# Shaping a minibinder against a transposase

Our target was a transposase, or possibly one domain of it. The site was a stretch of beta strands with neighbouring loops and a touch of helix, offering exposed backbone, hydrophobic side chains and scattered charges.

The target sequence: MLRFANDLRVYLYREPVDFRCGINTLAVLVEESMRLDPLAGAVYAFRNRKCDRIKLLLYERTGFWLLLRRLEEDRFVWPRRDEDVIELTTQQLHWLLDGIDIDALRRHPARHYEHAG

The starting minibinder, 89 residues long: HFEGYNVDVVEKDDYIIIIAINKEDPEDYYVFVYDKDGNEVDVSLGVFLEQSSDGKVMVAVSFEGKTYLFDKDGNEVDIADVFPRFFVQ

In silico complex, binder last:
Amino acid sequence: MLRFANDLRVYLYREPVDFRCGINTLAVLVEESMRLDPLAGAVYAFRNRKCDRIKLLLYERTGFWLLLRRLEEDRFVWPRRDEDVIELTTQQLHWLLDGIDIDALRRHPARHYEHAG
Amino acid sequence: HFEGYNVDVVEKDDYIIIIAINKEDPEDYYVFVYDKDGNEVDVSLGVFLEQSSDGKVMVAVSFEGKTYLFDKDGNEVDIADVFPRFFVQ
């Protein structure tokens, strides 16, 4: 299973983004709209209007990378928050990438969500 | 049915992995995995794009608890060589 390192900062953009734009446009969005540093070694998450695709923007020393993940018949459940920029843990990012509603999990603070499969 | 795609076939650990990437649009990609008996295996996918002049593309394939990373030519790449800070195995 592909897993993110536990010490990464993860920032999610609440509004949809036109996925026809390229890496440079997303990096400008991080700087101008999210007011964050696109070079900081954090993960920046974006969705399309349909919310069946996620793009993650990553910066390594050699340049930016995009990771694309799509669902064939389902949609990602995007967090329902007031702020335009939402900080996630790497665990919450993994749940989001699996199509889990991370806001529903936050409503059960004293119980673990257990799924036997 | 993959006219206009670069198609690579990779044999790995008793699986056959087929990677098809549209020559004009790397976000238009498909991956199929078959076991040794010819049964299709469920997979998840990622496509990585680099902002270098070469437009490098890689495909991550995860199935049955395993993850492999391939370049556009179907050669396996060690994820730690490309993303030393972002991922663990």

Every structure and binding outcome here came from computation, not measurement.

At the outset, the binder's fourth strand ran alongside target residues F64 to L68, and its tail lay against target R3 to A5. Each step made replacements in the incumbent, the best binder design so far.

## 1. Y30H, G46P and F48L

We began with Y30H in the third strand and G46P and F48L in the fourth, and the modelled interface deteriorated. H30 gained a hydrogen bond to target R70, while P46, like the glycine, made little contact. Position 48 exchanged packing against target W65 and L67 for packing and backbone pairing with L68, and binder K56 also left W65. Uncovering that tryptophan may have hurt, but the replacements were not separated.

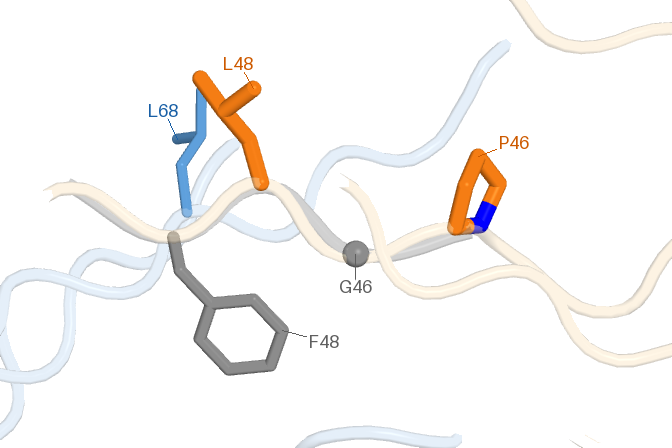
F48L and G46P near target L68, with the old binder laid onto the new pose: old side chains gray, new ones orange, target residues blue. Only one of the repeated predictions is pictured each time, with dashes for its possible hydrogen bonds; the text counts only contacts that most of the models share.

## 2. E27R and F83Y

With two loop replacements, E27R and F83Y, predicted binding was far weaker. E27 had formed a salt bridge with target K55, and F83 had rested against target E60 and W65. The variant could not be placed reliably. Arginine facing lysine suggested charge repulsion, although the tyrosine's hydroxyl could also have contributed.

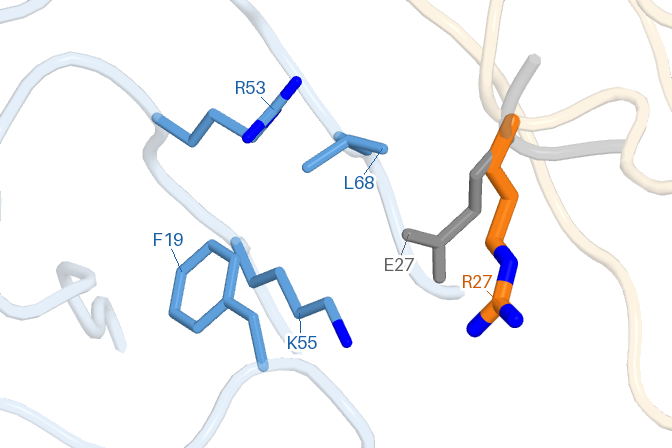
E27R beside target F19, R53, K55 and L68.

## 3. E27K and F48D

Next came E27K with F48D, expected to be a far weaker binder. No dependable pose emerged. Lysine reversed the charge facing target K55, while aspartate put a charge where phenylalanine had covered target W65 and L67. Either could have been costly.

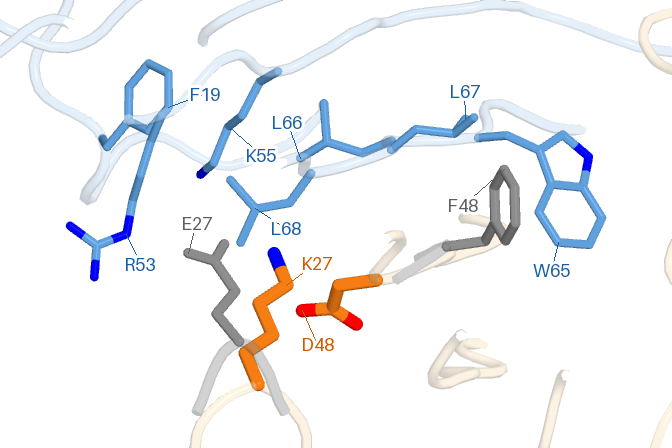
F48D and E27K with target residues including R53, K55, W65 and L67.

## 4. M58K

A lone replacement in the fifth strand, M58K, made predicted binding much weaker. Methionine had lain against target W65, and with lysine the complex became uncertain. Both side chains are long and flexible, so the likely trouble was a charge in a hydrophobic contact.

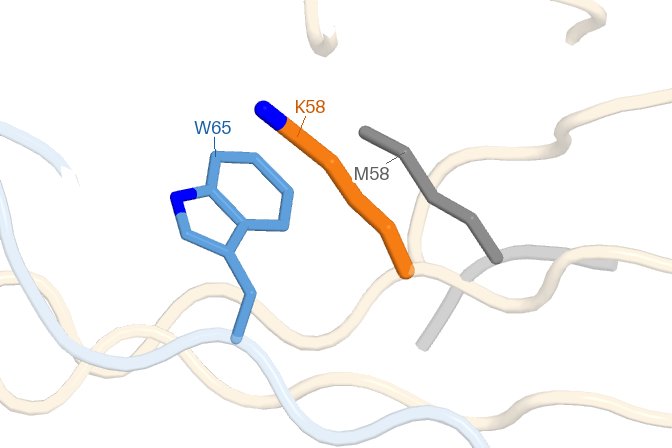
M58K next to target W65.

## 5. L49P and Q51S

When L49P and Q51S entered the fourth strand, the modelled interface deteriorated sharply, leaving no trustworthy pose. L49 had paired with the backbone of target L66. Q51 had paired with target F64 and reached I23 and N24. Proline lacks the amide hydrogen used in strand pairing, making it a suspect, though this step could not isolate it.

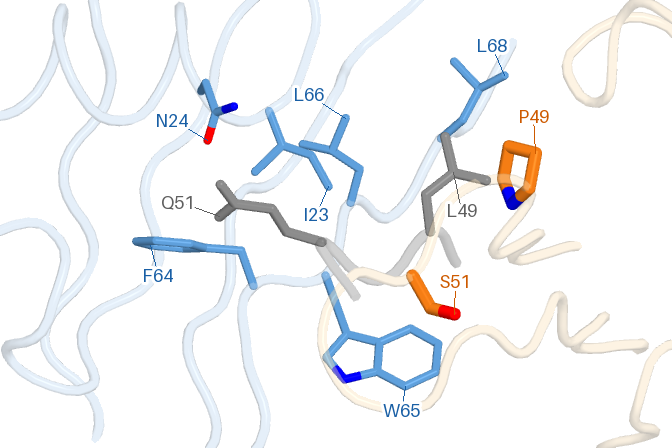
Q51S and L49P laid onto the earlier design's pose, near target I23, N24, F64 and L66.

## 6. R85H

In the tail, R85H made predicted binding stronger. Both arginine and histidine only grazed target A5, L8 and E60, so local contacts explained little. Elsewhere, binder E27 gained a salt bridge to target R53, which may have helped. This design became the incumbent.

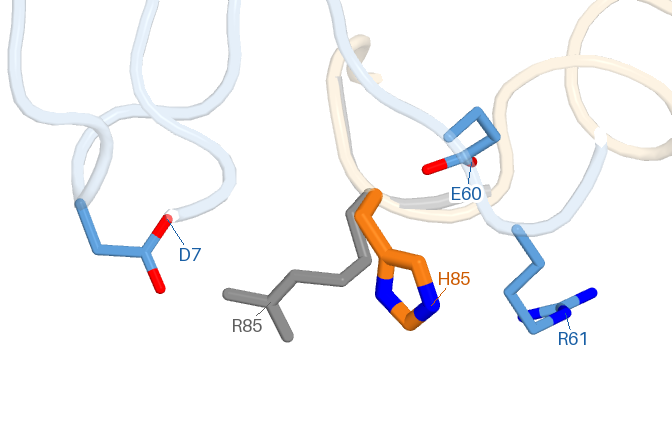
R85H near target D7, E60 and R61.

## 7. Q51S

On its own, Q51S left predicted binding about the same. In the new incumbent, glutamine had hydrogen-bonded to target T62. Serine gave that up but stayed against target W65, while binder S52 gained packing with target F64, perhaps in compensation. The replacement was not kept.

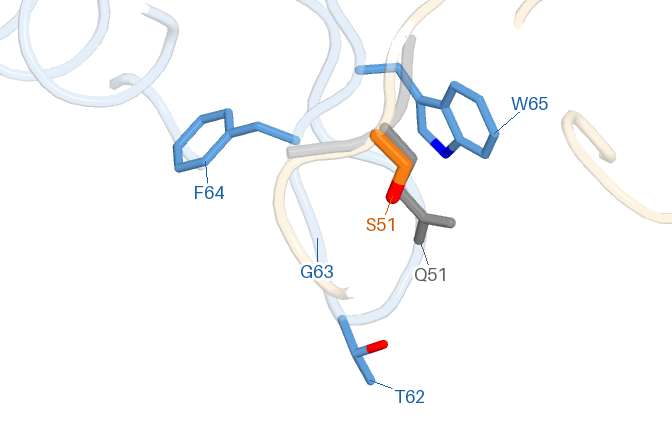
Q51S beside target T62, G63, F64 and W65.

## 8. E50H and K56R

Pairing E50H with K56R, on adjacent strands, brought no real change in predicted binding. Position 50 traded backbone pairing with target L66 for contact with W65, which arginine at 56 touched just as lysine had. Binder P84 gained packing while V47, L49 and Q51 lost some. The shifts apparently balanced, and the incumbent stayed.

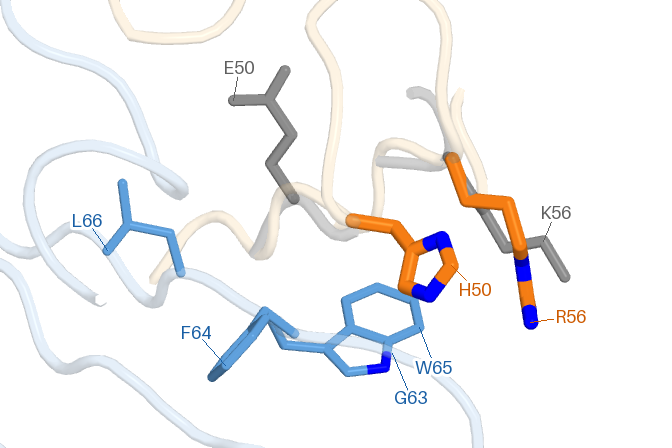
E50H and K56R with target G63, F64, W65 and L66.

## 9. L49P

L49P alone was expected to give a far weaker binder. The incumbent's strand was modelled one residue out of register with the starting pose, so L49 lay against target W65 and L67. With proline, no convincing complex formed, probably because it both removed that packing and distorted the pairing strand.

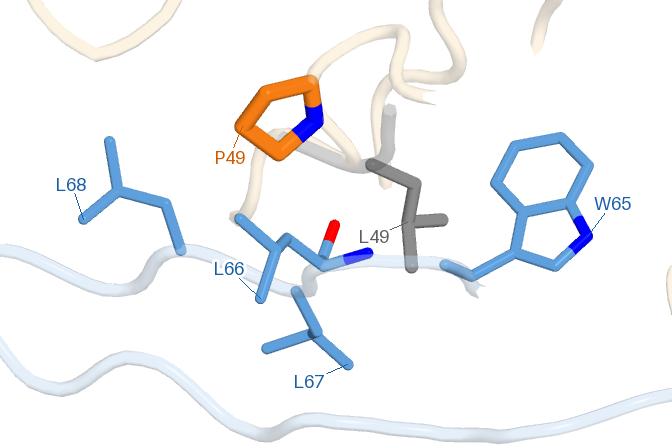
L49P laid onto the earlier design's pose, alongside target W65 to L68.

## 10. Y29F

After Y29F in the third strand, predicted binding held roughly steady. Tyrosine had hydrogen-bonded to the backbone of target L68 and, through its own backbone, to R70. Phenylalanine merely brushed both, suggesting that those bonds added little. The incumbent kept its tyrosine.

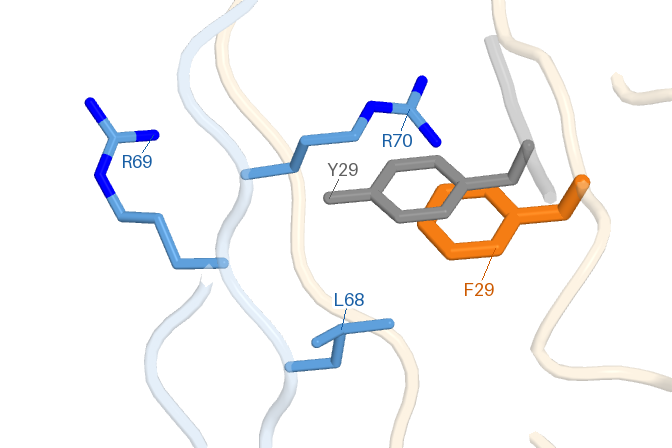
Y29F near target L68, R69 and R70.

## 11. G46D and V47M

With G46D and V47M in the fourth strand, the modelled interface improved. Aspartate, like glycine, hardly met target L68 and R69. Valine had contacted target L67, whereas the longer methionine reached L56, L67, L68 and R69. Broader packing was a plausible reason, though neither replacement was tested alone. Both were carried forward.

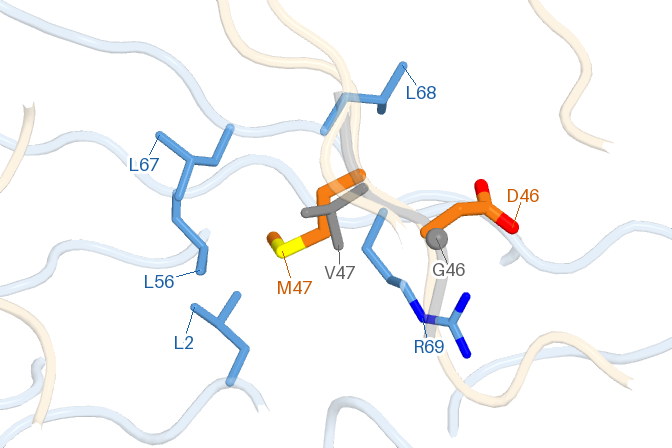
V47M and G46D among target L2, L56, L67, L68 and R69.

## 12. Q51S, S52R and F83Y

This step combined Q51S with the loop replacements S52R and F83Y, and predicted binding was much weaker. Position 51 stayed against target W65, and R52 kept backbone pairing with target F64 but lost another hydrogen bond to it. Y83 no longer reached target L58, binder P84 left target E60, and binder F86 left target G41 and V43. The added hydroxyl may have unsettled the tail, but F83Y was never tried alone.

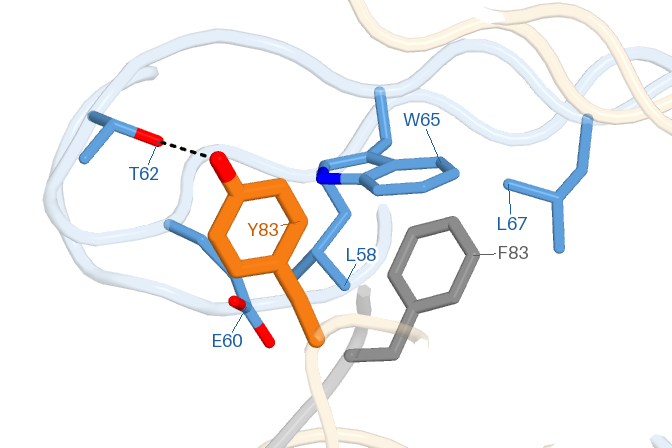
F83Y with target L58, E60, T62, W65 and L67.

## 13. F86R

The tail replacement F86R weakened predicted binding. Phenylalanine had nestled among target L8, G41, V43, L58, Y59 and E60. Arginine kept the backbone bond to target A5, adding a salt bridge with E60 and hydrogen bonds to G41 and Y59, but lost V43 and L58. The polar gains apparently could not repay the lost hydrophobic packing.

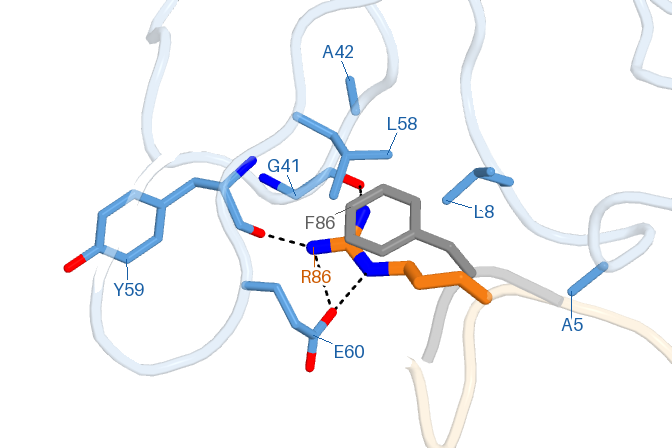
F86R among target residues including L8, G41, L58, Y59 and E60.

## 14. F87L

One residue along, F87L was expected to make a weaker binder. Leucine still touched target L2 and F4, but the smaller side chain probably covered them less well. Neighbouring contacts also rearranged: binder P84 left target E60, and binder F86 exchanged target G41 for F4 and W65.

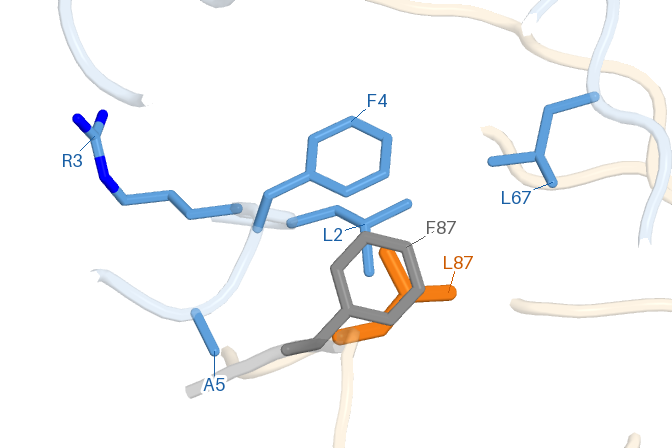
F87L beside target L2, R3, F4, A5 and L67.

## 15. L45M, F48L and Q51S

The fourth strand received L45M, F48L and Q51S, and the modelled interface improved. M45 kept contact with target R69 and added M1. L48 retained backbone pairing with target L68 but lost its packing there, and S51 stayed against target W65. Elsewhere, binder E27 gained a hydrogen bond to target R70, and binder I79 met target L2 as binder T67 lost its bond to that residue. No single replacement could claim the gain, and all three entered the incumbent.

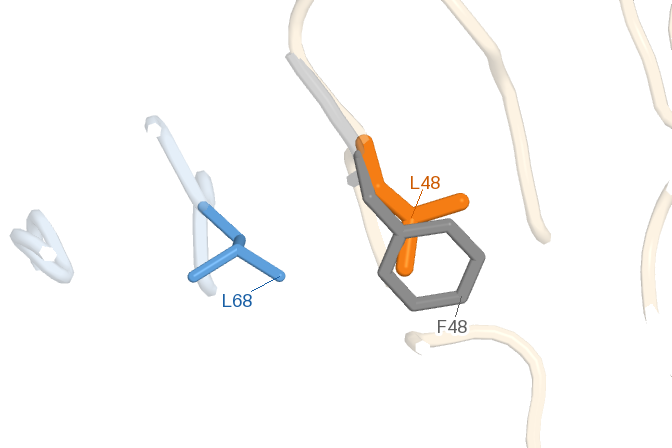
F48L next to target L68.

## 16. S51V

With S51V, predicted binding became far weaker. Valine lay against target W65 just as serine had, so the contacts did not explain the drop. Since glutamine and serine had both been tolerated, a branched, nonpolar side chain may have suited this strand end poorly.

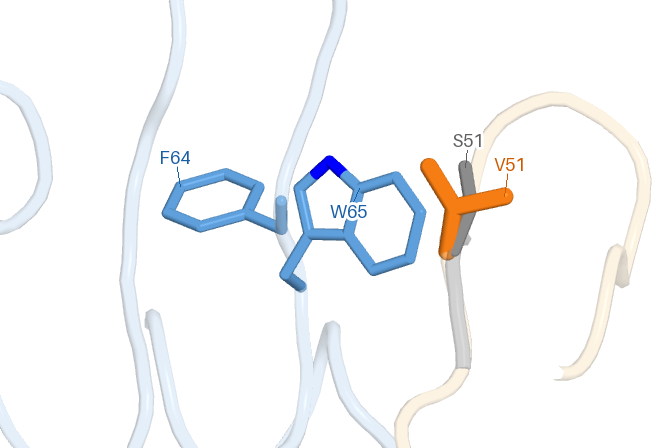
S51V beside target F64 and W65.

## What this target wants

The best design came from step 15 and carried L45M, G46D, V47M, F48L, Q51S and R85H. Its complex was modelled with confidence, and its predicted binding was far stronger than at the start.

Its sequence: HFEGYNVDVVEKDDYIIIIAINKEDPEDYYVFVYDKDGNEVDVSMDMLLESSSDGKVMVAVSFEGKTYLFDKDGNEVDIADVFPHFFVQ

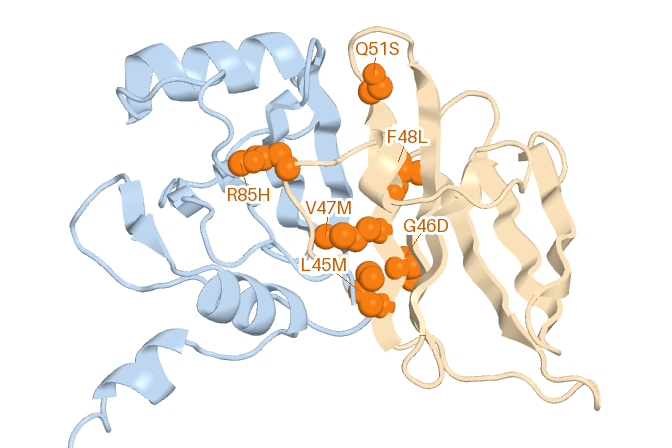
The whole final complex, with the target pale blue, the binder pale orange and side chains that differ from the start as orange spheres.

The predictions favored a binder whose backbone at 48, 50 and 52 paired with target L68, L66 and F64. Around that pairing, hydrophobic binder residues L49, M58, V82 and F83 covered target W65, and methionines at 45 and 47, each introduced with other replacements, reached target M1, L67 and R69. In the binder's tail, the models preferred phenylalanine at 86, in the pocket lined by target L8, V43 and L58, and at 87, against target L2 and F4. The acidic binder residue E27 complemented target R53 and K55.

The predictions argued against proline at 49, valine at 51, lysine at 58, arginine at 86 and leucine at 87. Positive charge at 27, aspartate at 48, arginine at 52 and tyrosine at 83 also fared badly, though only tested in combinations. Overall, the models favored an intact pairing strand, hydrophobic cover beside it and an aromatic tail.